A lone tyrosine is the only aromatic residue in this helical site on the target, a four helix bundle protein from Chitinophagaceae. The binder is a nanobody. All structures and binding outcomes here come from computation, not experiment.

Target: MENKYVDLEQRTERFSLAIRDFCVKIKKDTINLEYIKQVVRSAGSVGANYIEANDGLGNKDKKMKIRISKKEAKESAYWLRHVLVYEKVDLEKIKLELISEAQQLVLIFAAILRKLDD

Starting nanobody: QVQLVESGGGLVQPGGSLRLSCAASGFTISEAHMYWVRQAPGKGPEWLSHMHYDGGYTKYTDSVKGRFTISRDNAKNTLYLQMNSLKPDDTAVYYCVALIEEDYFDDYWGQGTQVTVSS

The predicted pose of the binder on its target:
């Protein structure tokens, strides 16, 4: 259990860093700057709340932090769909992979929450 | 009301095959992203496979690529997971999950079906 939670902490950190690196590569116009702010915040919040959930909280507080991580992963996919990559194929591929990772994280958090309700 | 019912689990020897089914009701599976997720005892959940709502895109986690195949039958409103070359490490409860495109905040889960791979 502990190794699995450490692995997920690392995975959520990699996700946040991948979002940051993607945002470094995209065009910084007025519209994209708003989407970048939103997705950088939400992607960072996924891991930050999950780390807090693993930090010795009671079961109710742990569930709450994991629900927030799930919400922030959903929100990250939402903002990624809004980011404009101006038909650059390599950036479009990266964007789609990041959306897929965010959706995978949503389902992983959903499964953890279902087990904690047991 | 959305409902997902998995079936086809059971006990199988290493190297064997199983086909899981997930009967969906209350929505049309070609309107949802469909997933298989598993959870083994003492392990965290593992996302296995995704079928995009239009059916033109499928994706697998590395540990099952080449052994597992996701498919669907829209006429029966049923999702499938064909599992070949099963290993003891595949022992888990397998869940069918739907994520509806227009409803980003709702994930719908089945009750799960047990797969046990043992001699």
């Amino acid at each position: 259990m502990e190794n699995k939670y450490v692995d997920l902490e690392q995975r959520t950190e990699r996700f946040s860093l991948a979002i940051r690196d993607f945002c470094v590569k995209i065009k910084k116009d007025t519209i994209n700057l708003e989407y970048i702010k939103q997705v950088v915040r939400s992607a960072g919040s996924v891991g930050a709340n999950y780390i807090e959930a693993n930090d010795g909280l009671g079961n109710k507080d742990k569930k709450m932090k994991i629900r927030i991580s799930k919400k922030e992963a959903k929100e990250s996919a939402y903002w990624l769909r809004h980011v404009l990559v101006y038909e650059k194929v390599d950036l479009e591929k990266i964007k789609l992979e990041l959306i897929s990772e965010a959706q995978q994280l949503v389902l992983i958090f959903a499964a953890i929450l279902r087990k904690l309700d047991d | 009301q959305v409902q997902l019912v998995e079936s086809g689990g059971g006990l199988v020897q290493p190297g064997g095959s199983l086909r899981l089914s997930c009967a969906a009701s209350g929505f049309t599976i070609s309107e949802a992203h469909m997933y298989w997720v598993r959870q083994a005892p003492g392990k965290g959940p593992e996302w296995l496979s995704h079928m995009h709502y239009d059916g033109g895109y499928t994706k697998y986690t590395d540990s099952v690529k080449g052994r597992f195949t996701i498919s669907r039958d829209n006429a029966k409103n049923t999702l499938y997971l064909q599992m070949n070359s099963l290993k003891p490490d595949d022992t888990a409860v397998y869940y069918c999950v739907a994520l509806i495109e227009e409803d980003y905040f709702d994930d719908y889960w089945g009750q799960g079906t047990q797969v046990t791979v043992s001699s």

Numbering is sequential along each chain, not by an antibody scheme. Substitutions are always in the binder, and each round is compared with the working design, the best so far.

## Round 1

Q: What does Y35M/Y104N/F105I do to the starting design?

A: Predicted binding is far weaker, with no reliable pose. Binder Tyr35 in CDR1 had hydrogen-bonded to target Gln103, while CDR3's Tyr104 and Phe105 lay against target Tyr78 and Lys74, respectively. Removing three rings probably costs too much contact surface.

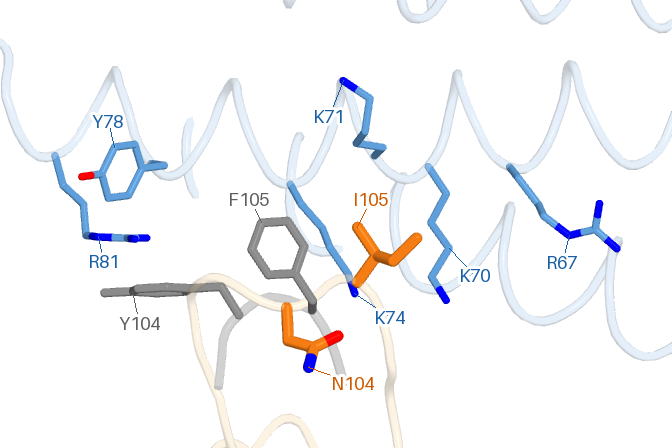
Y104N/F105I laid onto the earlier pose near target Lys74 and Tyr78, with old side chains gray, new ones orange and target residues blue. Throughout, dashed lines are the polar contacts of just the one model drawn; the text follows the consensus of the predictions, so the two can differ.

## Round 2

Q: How does K59Y/Y104L fare?

A: It scores far below the working design, and its placement is uncertain. Binder Lys59 in CDR2 had hydrogen-bonded to target Ser100, and Tyr104 had met target Tyr78. Either loss could matter.

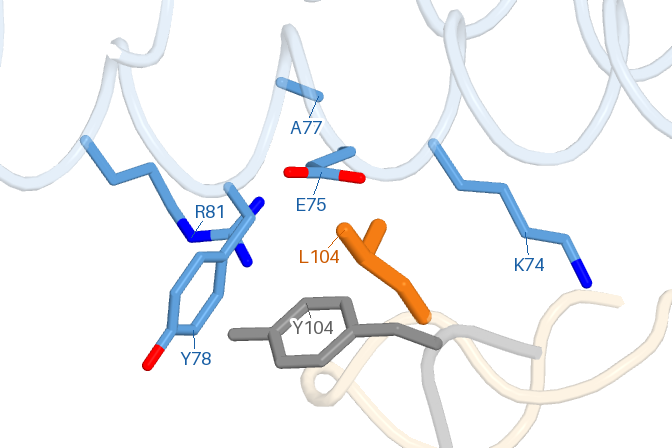
Y104L laid onto the earlier pose near target Lys74 and Tyr78.

## Round 3

Q: What about Y35F/Y57F/D107T?

A: This is a poorer predicted binder, lacking a dependable pose. Binder Phe35 cannot hydrogen-bond to target Gln103, and Thr107 in CDR3 cannot replace aspartate's salt bridge to target Lys70. Binder Tyr57 in CDR2 had no steady contact.

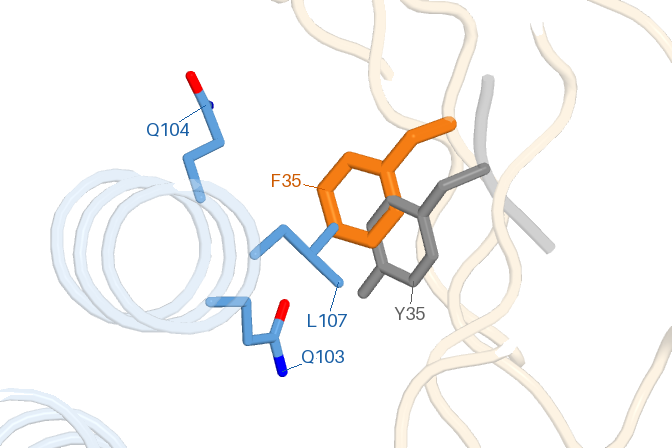
Y35F beside target Gln103, Gln104 and Leu107.

## Round 4

Q: What follows from Y35W/Y57F/L99F?

A: The set is expected to enhance affinity and becomes the working design. Binder Trp35 keeps the hydrogen bond to target Gln103 and spreads across Ser100, Gln103, Gln104 and Leu107. Two previously unengaged positions join in: binder Phe57 meets target Leu96 and Glu97, and Phe99 in CDR3 covers target Gln103, Val106 and Leu107. Broader burial of the helix plausibly helps, though no substitution earns sole credit.

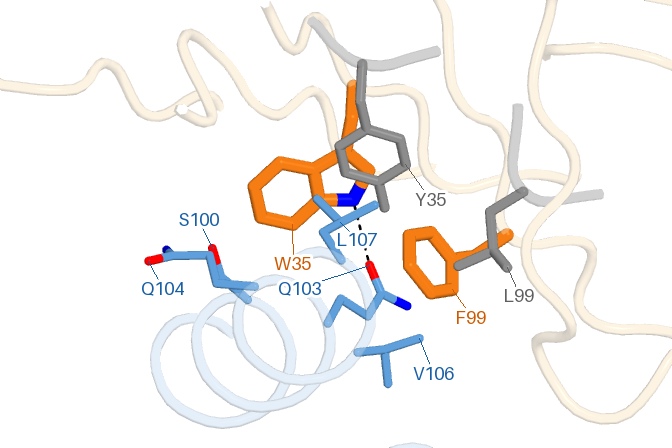
Y35W/L99F beside target Gln103, Val106 and Leu107.

## Round 5

Q: Where does W35L/Y53R/D106G land?

A: Far below the working design by the score, with no trustworthy pose. Binder Leu35 lacks tryptophan's breadth and donor, and Gly106 gives up a salt bridge to target Lys74. Binder Arg53 might also repel target Arg81, which the tyrosine grazed.

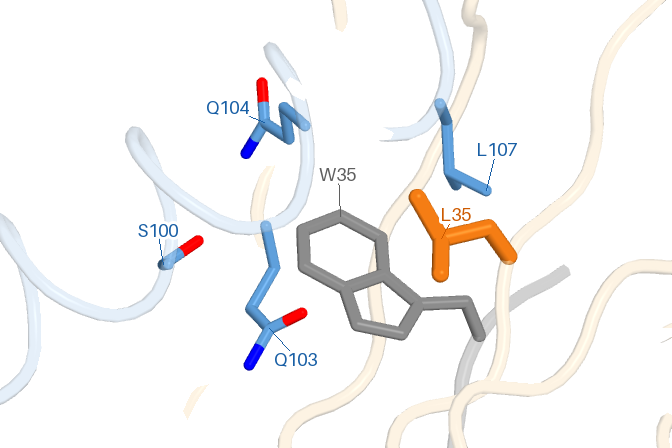
W35L beside target Ser100, Gln103 and Leu107.

## Round 6

Q: What is the effect of H52Q/D107W?

A: It is expected to reduce affinity sharply, and no clear pose emerges. Binder His52 in CDR2 had rested on target Leu96. Binder Trp107 puts uncharged bulk where aspartate paired with target Lys70, a plausible mismatch.

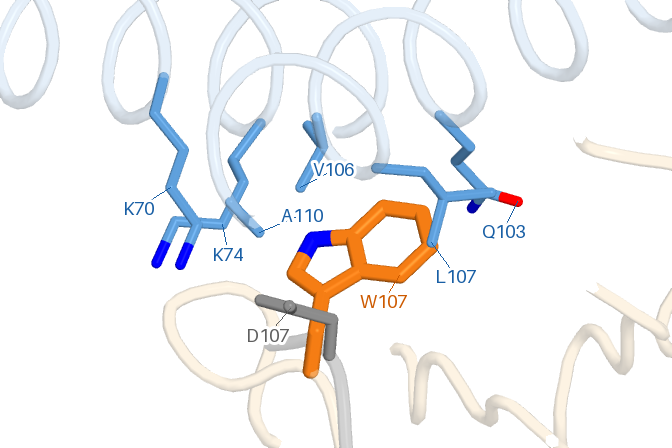
D107W laid onto the earlier pose near target Lys70, Lys74 and Val106.

## Round 7

Q: How does Y53A/F57Y/V97D compare?

A: It is far inferior by the score, its pose unresolved. Binder Val97 had contacted target Leu107, where burying an aspartate's charge would probably be costly. Binder Phe57's fit against target Leu96 may also suffer, while Tyr53 had little contact to lose.

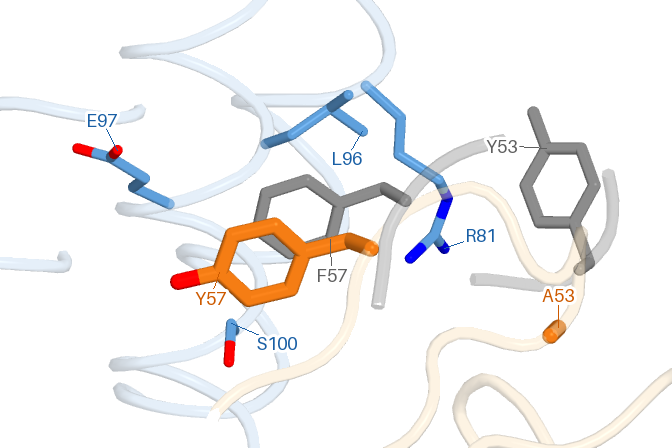
F57Y/Y53A near target Arg81, Leu96 and Glu97.

## Round 8

Q: What does D107E do alone?

A: Predicted binding is stronger, and the substitution is kept. Binder Asp107 paired with target Lys70, whereas Glu107 bridges both Lys70 and Lys74. One extra methylene apparently brings the same charge within reach of both.

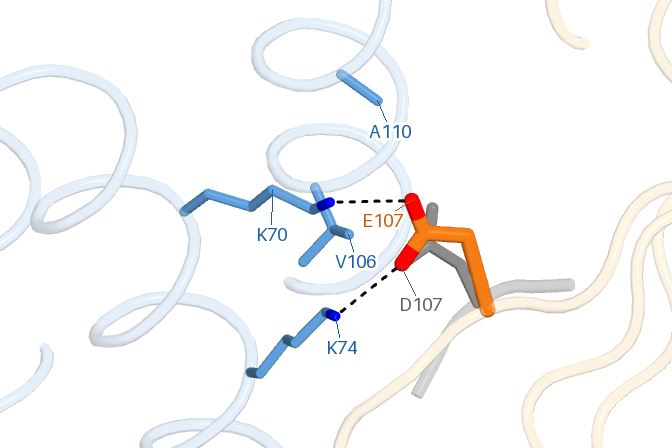
D107E beside target Lys70 and Lys74.

## Round 9

Q: And Y53P/Y104P?

A: The pair scores above the working design and is carried forward. Neither binder tyrosine had a steady contact at this stage; Pro53 has none, and Pro104 only brushes target Lys74. Binder His52 gains contact with target Ile99. Proline may stiffen the loops usefully, but the contacts leave the cause open.

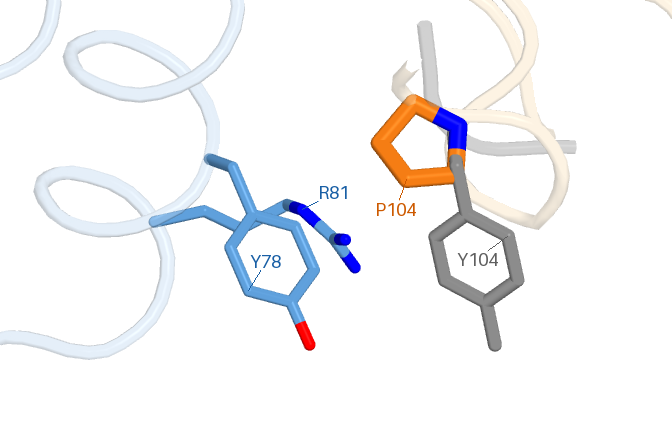
Y104P near target Tyr78 and Arg81.

## Round 10

Q: What happens with H50Y/P104E/E107V?

A: The variant is a much poorer predicted binder, with no settled pose. Binder Val107 cannot bridge target Lys70 and Lys74, and the larger Tyr50 may disrupt histidine's hydrogen bonds to target Ser100 and Gln103. Binder Pro104's constraint disappears too.

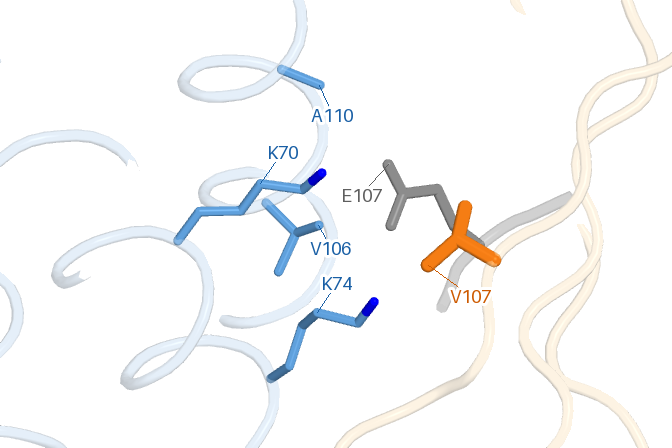
E107V laid onto the earlier pose near target Lys70 and Lys74.

## Round 11

Q: How does F99W/P104I/D106S perform?

A: Predicted binding is much weaker, and the pose is unreliable. Binder Phe99 had fitted against target Gln103, Val106 and Leu107, where tryptophan may be too large. The other two positions only grazed target Lys74, though they could affect loop shape.

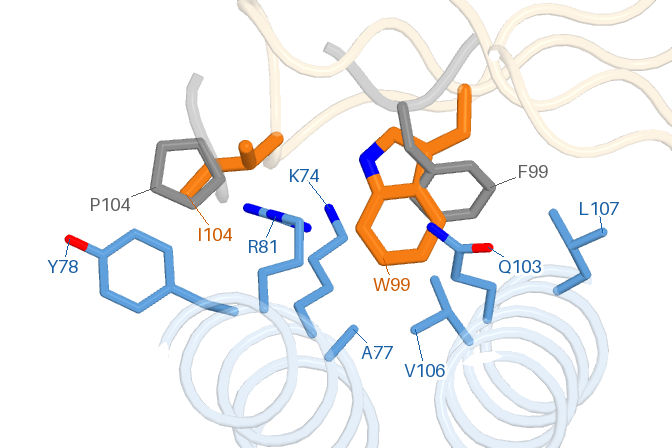
F99W/P104I near target Tyr78, Val106 and Leu107.

## Round 12

Q: What comes of S30T/T58I/E102K?

A: It is superior by the score and becomes the working design. These binder positions, one in each CDR, make no steady target contact before or after, and two contacts elsewhere vanish. The contacts do not explain the gain.

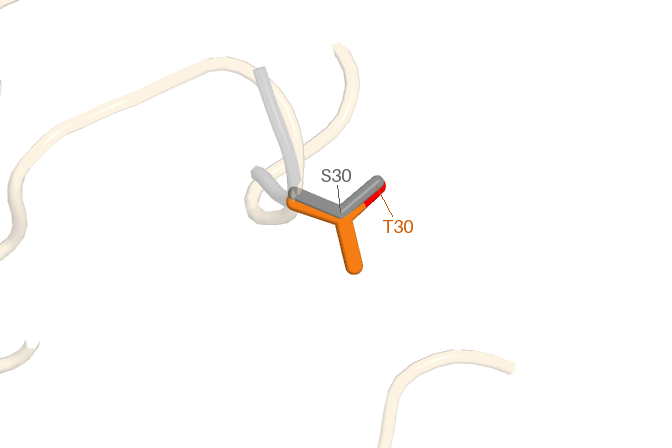
S30T, with no target residue close enough to be drawn.

## Round 13

Q: What about H52Y/D106E?

A: This is a better predicted binder, so both substitutions stay. Binder His52 touched only target Leu96; Tyr52 covers Leu96 and Ile99 and hydrogen-bonds to the Leu96 backbone. Binder residue 106 still just skims target Lys74, making tyrosine's ring and hydroxyl the likelier, though unisolated, contributors.

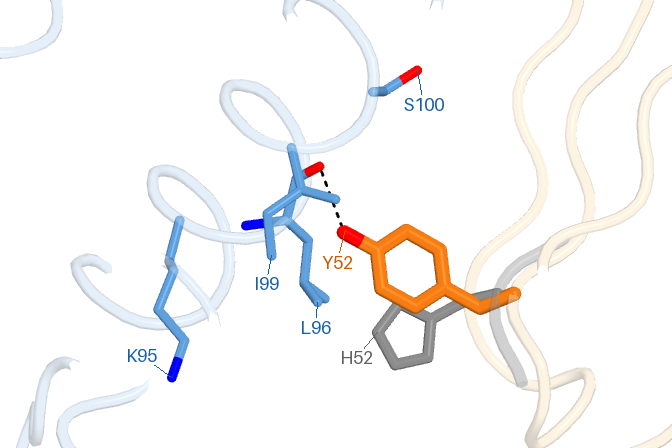
H52Y beside target Leu96 and Ile99.

## Round 14

Q: What does P104A do alone?

A: It is expected to reduce affinity. In the working design, binder Pro104 now rests against target Tyr78, whereas alanine merely brushes target Lys74. Proline's ring probably supplies both a surface for the tyrosine and a restrained backbone.

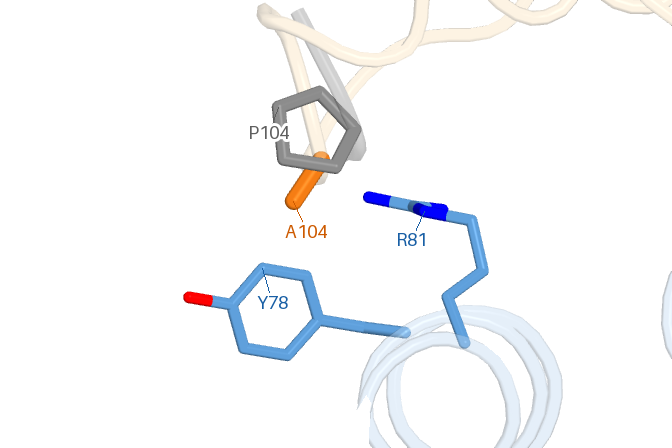
P104A near target Tyr78 and Arg81.

## Round 15

Q: Where does W35Y/Y52H/F99M stand?

A: It scores far below the working design. Binder Tyr35 keeps the hydrogen bond to target Gln103 but misses Ser100 and Gln104. Binder His52 loses hold of target Leu96 and Ile99, while Met99 retains phenylalanine's partners. Reduced coverage by smaller rings is a likely contributor.

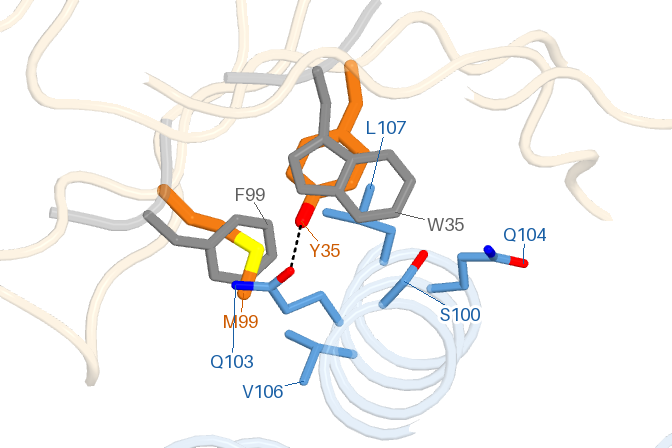
W35Y/F99M beside target Gln103, Gln104 and Leu107.

## Round 16

Q: How does F57Y/F99L/E107S fare?

A: Predicted binding is far weaker, without a credible pose. Binder Ser107 lacks the charge to pair with target Lys70 and Lys74. Positions 57 and 99 revert to residues that initially made no steady contact, perhaps loosening the hold on target Leu96 and Val106.

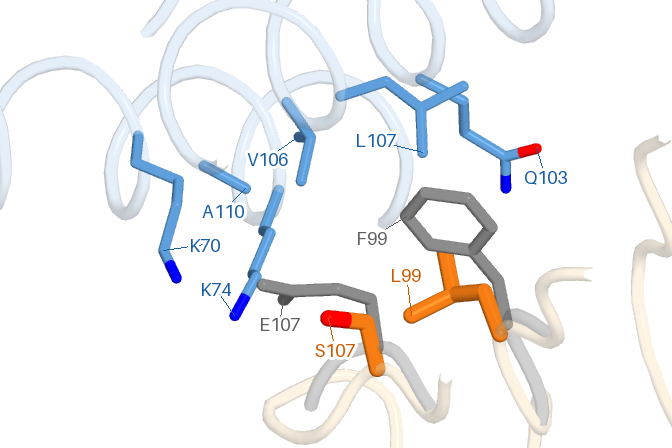
E107S/F99L laid onto the earlier pose near target Lys70, Lys74 and Val106.

## Round 17

Q: What follows from W35Y/E107W?

A: It is far inferior by the score, and its placement is uncertain. Binder Tyr35 offers less surface around target Gln103, and Trp107 forfeits both lysine salt bridges. Two anchors probably weaken together.

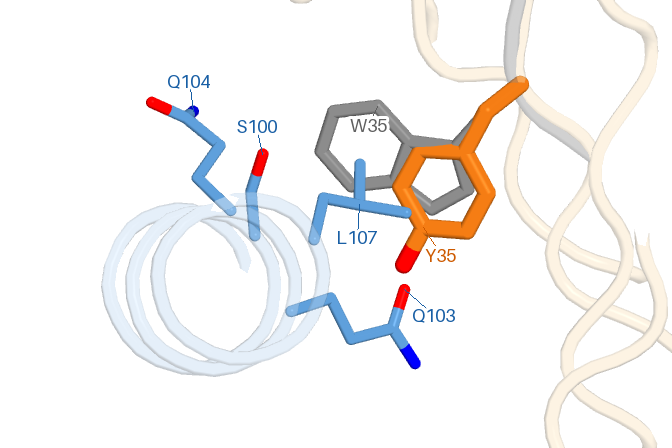
W35Y laid onto the earlier pose near target Gln103 and Leu107.

## Round 18

Q: What is the effect of H33D/E106G?

A: The variant is a poorer predicted binder. Binder His33 in CDR1 lay against target Gln103; Asp33 adds a hydrogen bond there and a salt bridge to target Arg81. Yet binder Glu101 loses its own Arg81 bridge, and contacts with target Ile99 and Glu97 slip. The acids may compete, and binder Gly106, still grazing target Lys74, may loosen CDR3.

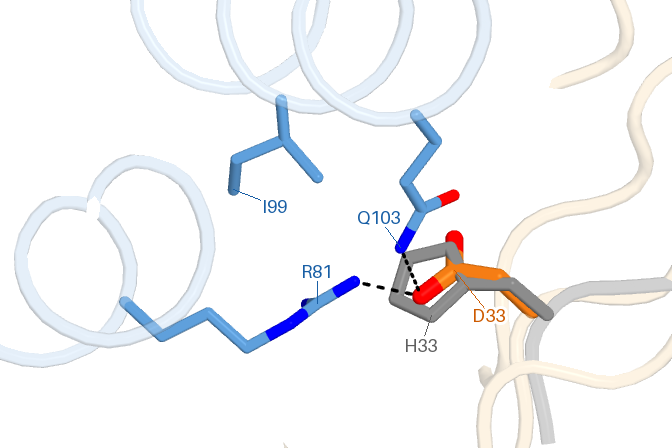
H33D beside target Arg81 and Gln103.

## What the target wants

The best design comes from round 13. It scores far above the start and has a confidently predicted interface.

Final nanobody: QVQLVESGGGLVQPGGSLRLSCAASGFTITEAHMWWVRQAPGKGPEWLSHMYPDGGFIKYTDSVKGRFTISRDNAKNTLYLQMNSLKPDDTAVYYCVAFIEKDPFEEYWGQGTQVTVSS

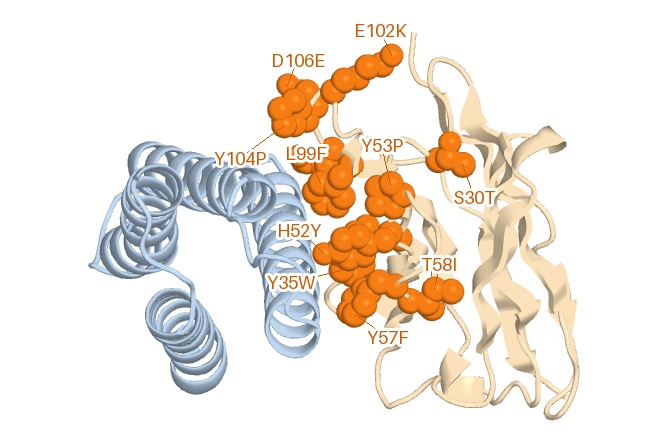
The final complex, target pale blue and binder pale orange, with side chains that differ from the start as orange spheres.

The predictions favor aromatic coverage of the target helix from Leu96 to Leu107. Binder Trp35 and Phe99 cover target Gln103 and Leu107, while binder Tyr52 and Phe57 meet target Leu96. Binder Trp35, Trp47, His50 and Tyr52 add hydrogen bonds, and Val37, Val97 and Trp109 give target Leu107 nonpolar neighbours.

Around this core, they favor a long acid at binder position 107 for target Lys70 and Lys74, and proline at binder position 104 against target Tyr78. Single substitutions support both choices. Binder Glu101 and Lys59 also pair with target Arg81 and Glu97, respectively.

They disfavor alanine at binder position 104 and, on evidence from combined substitutions only, an uncharged 107, a smaller 35, an acid at 97 and a second acid competing for target Arg81.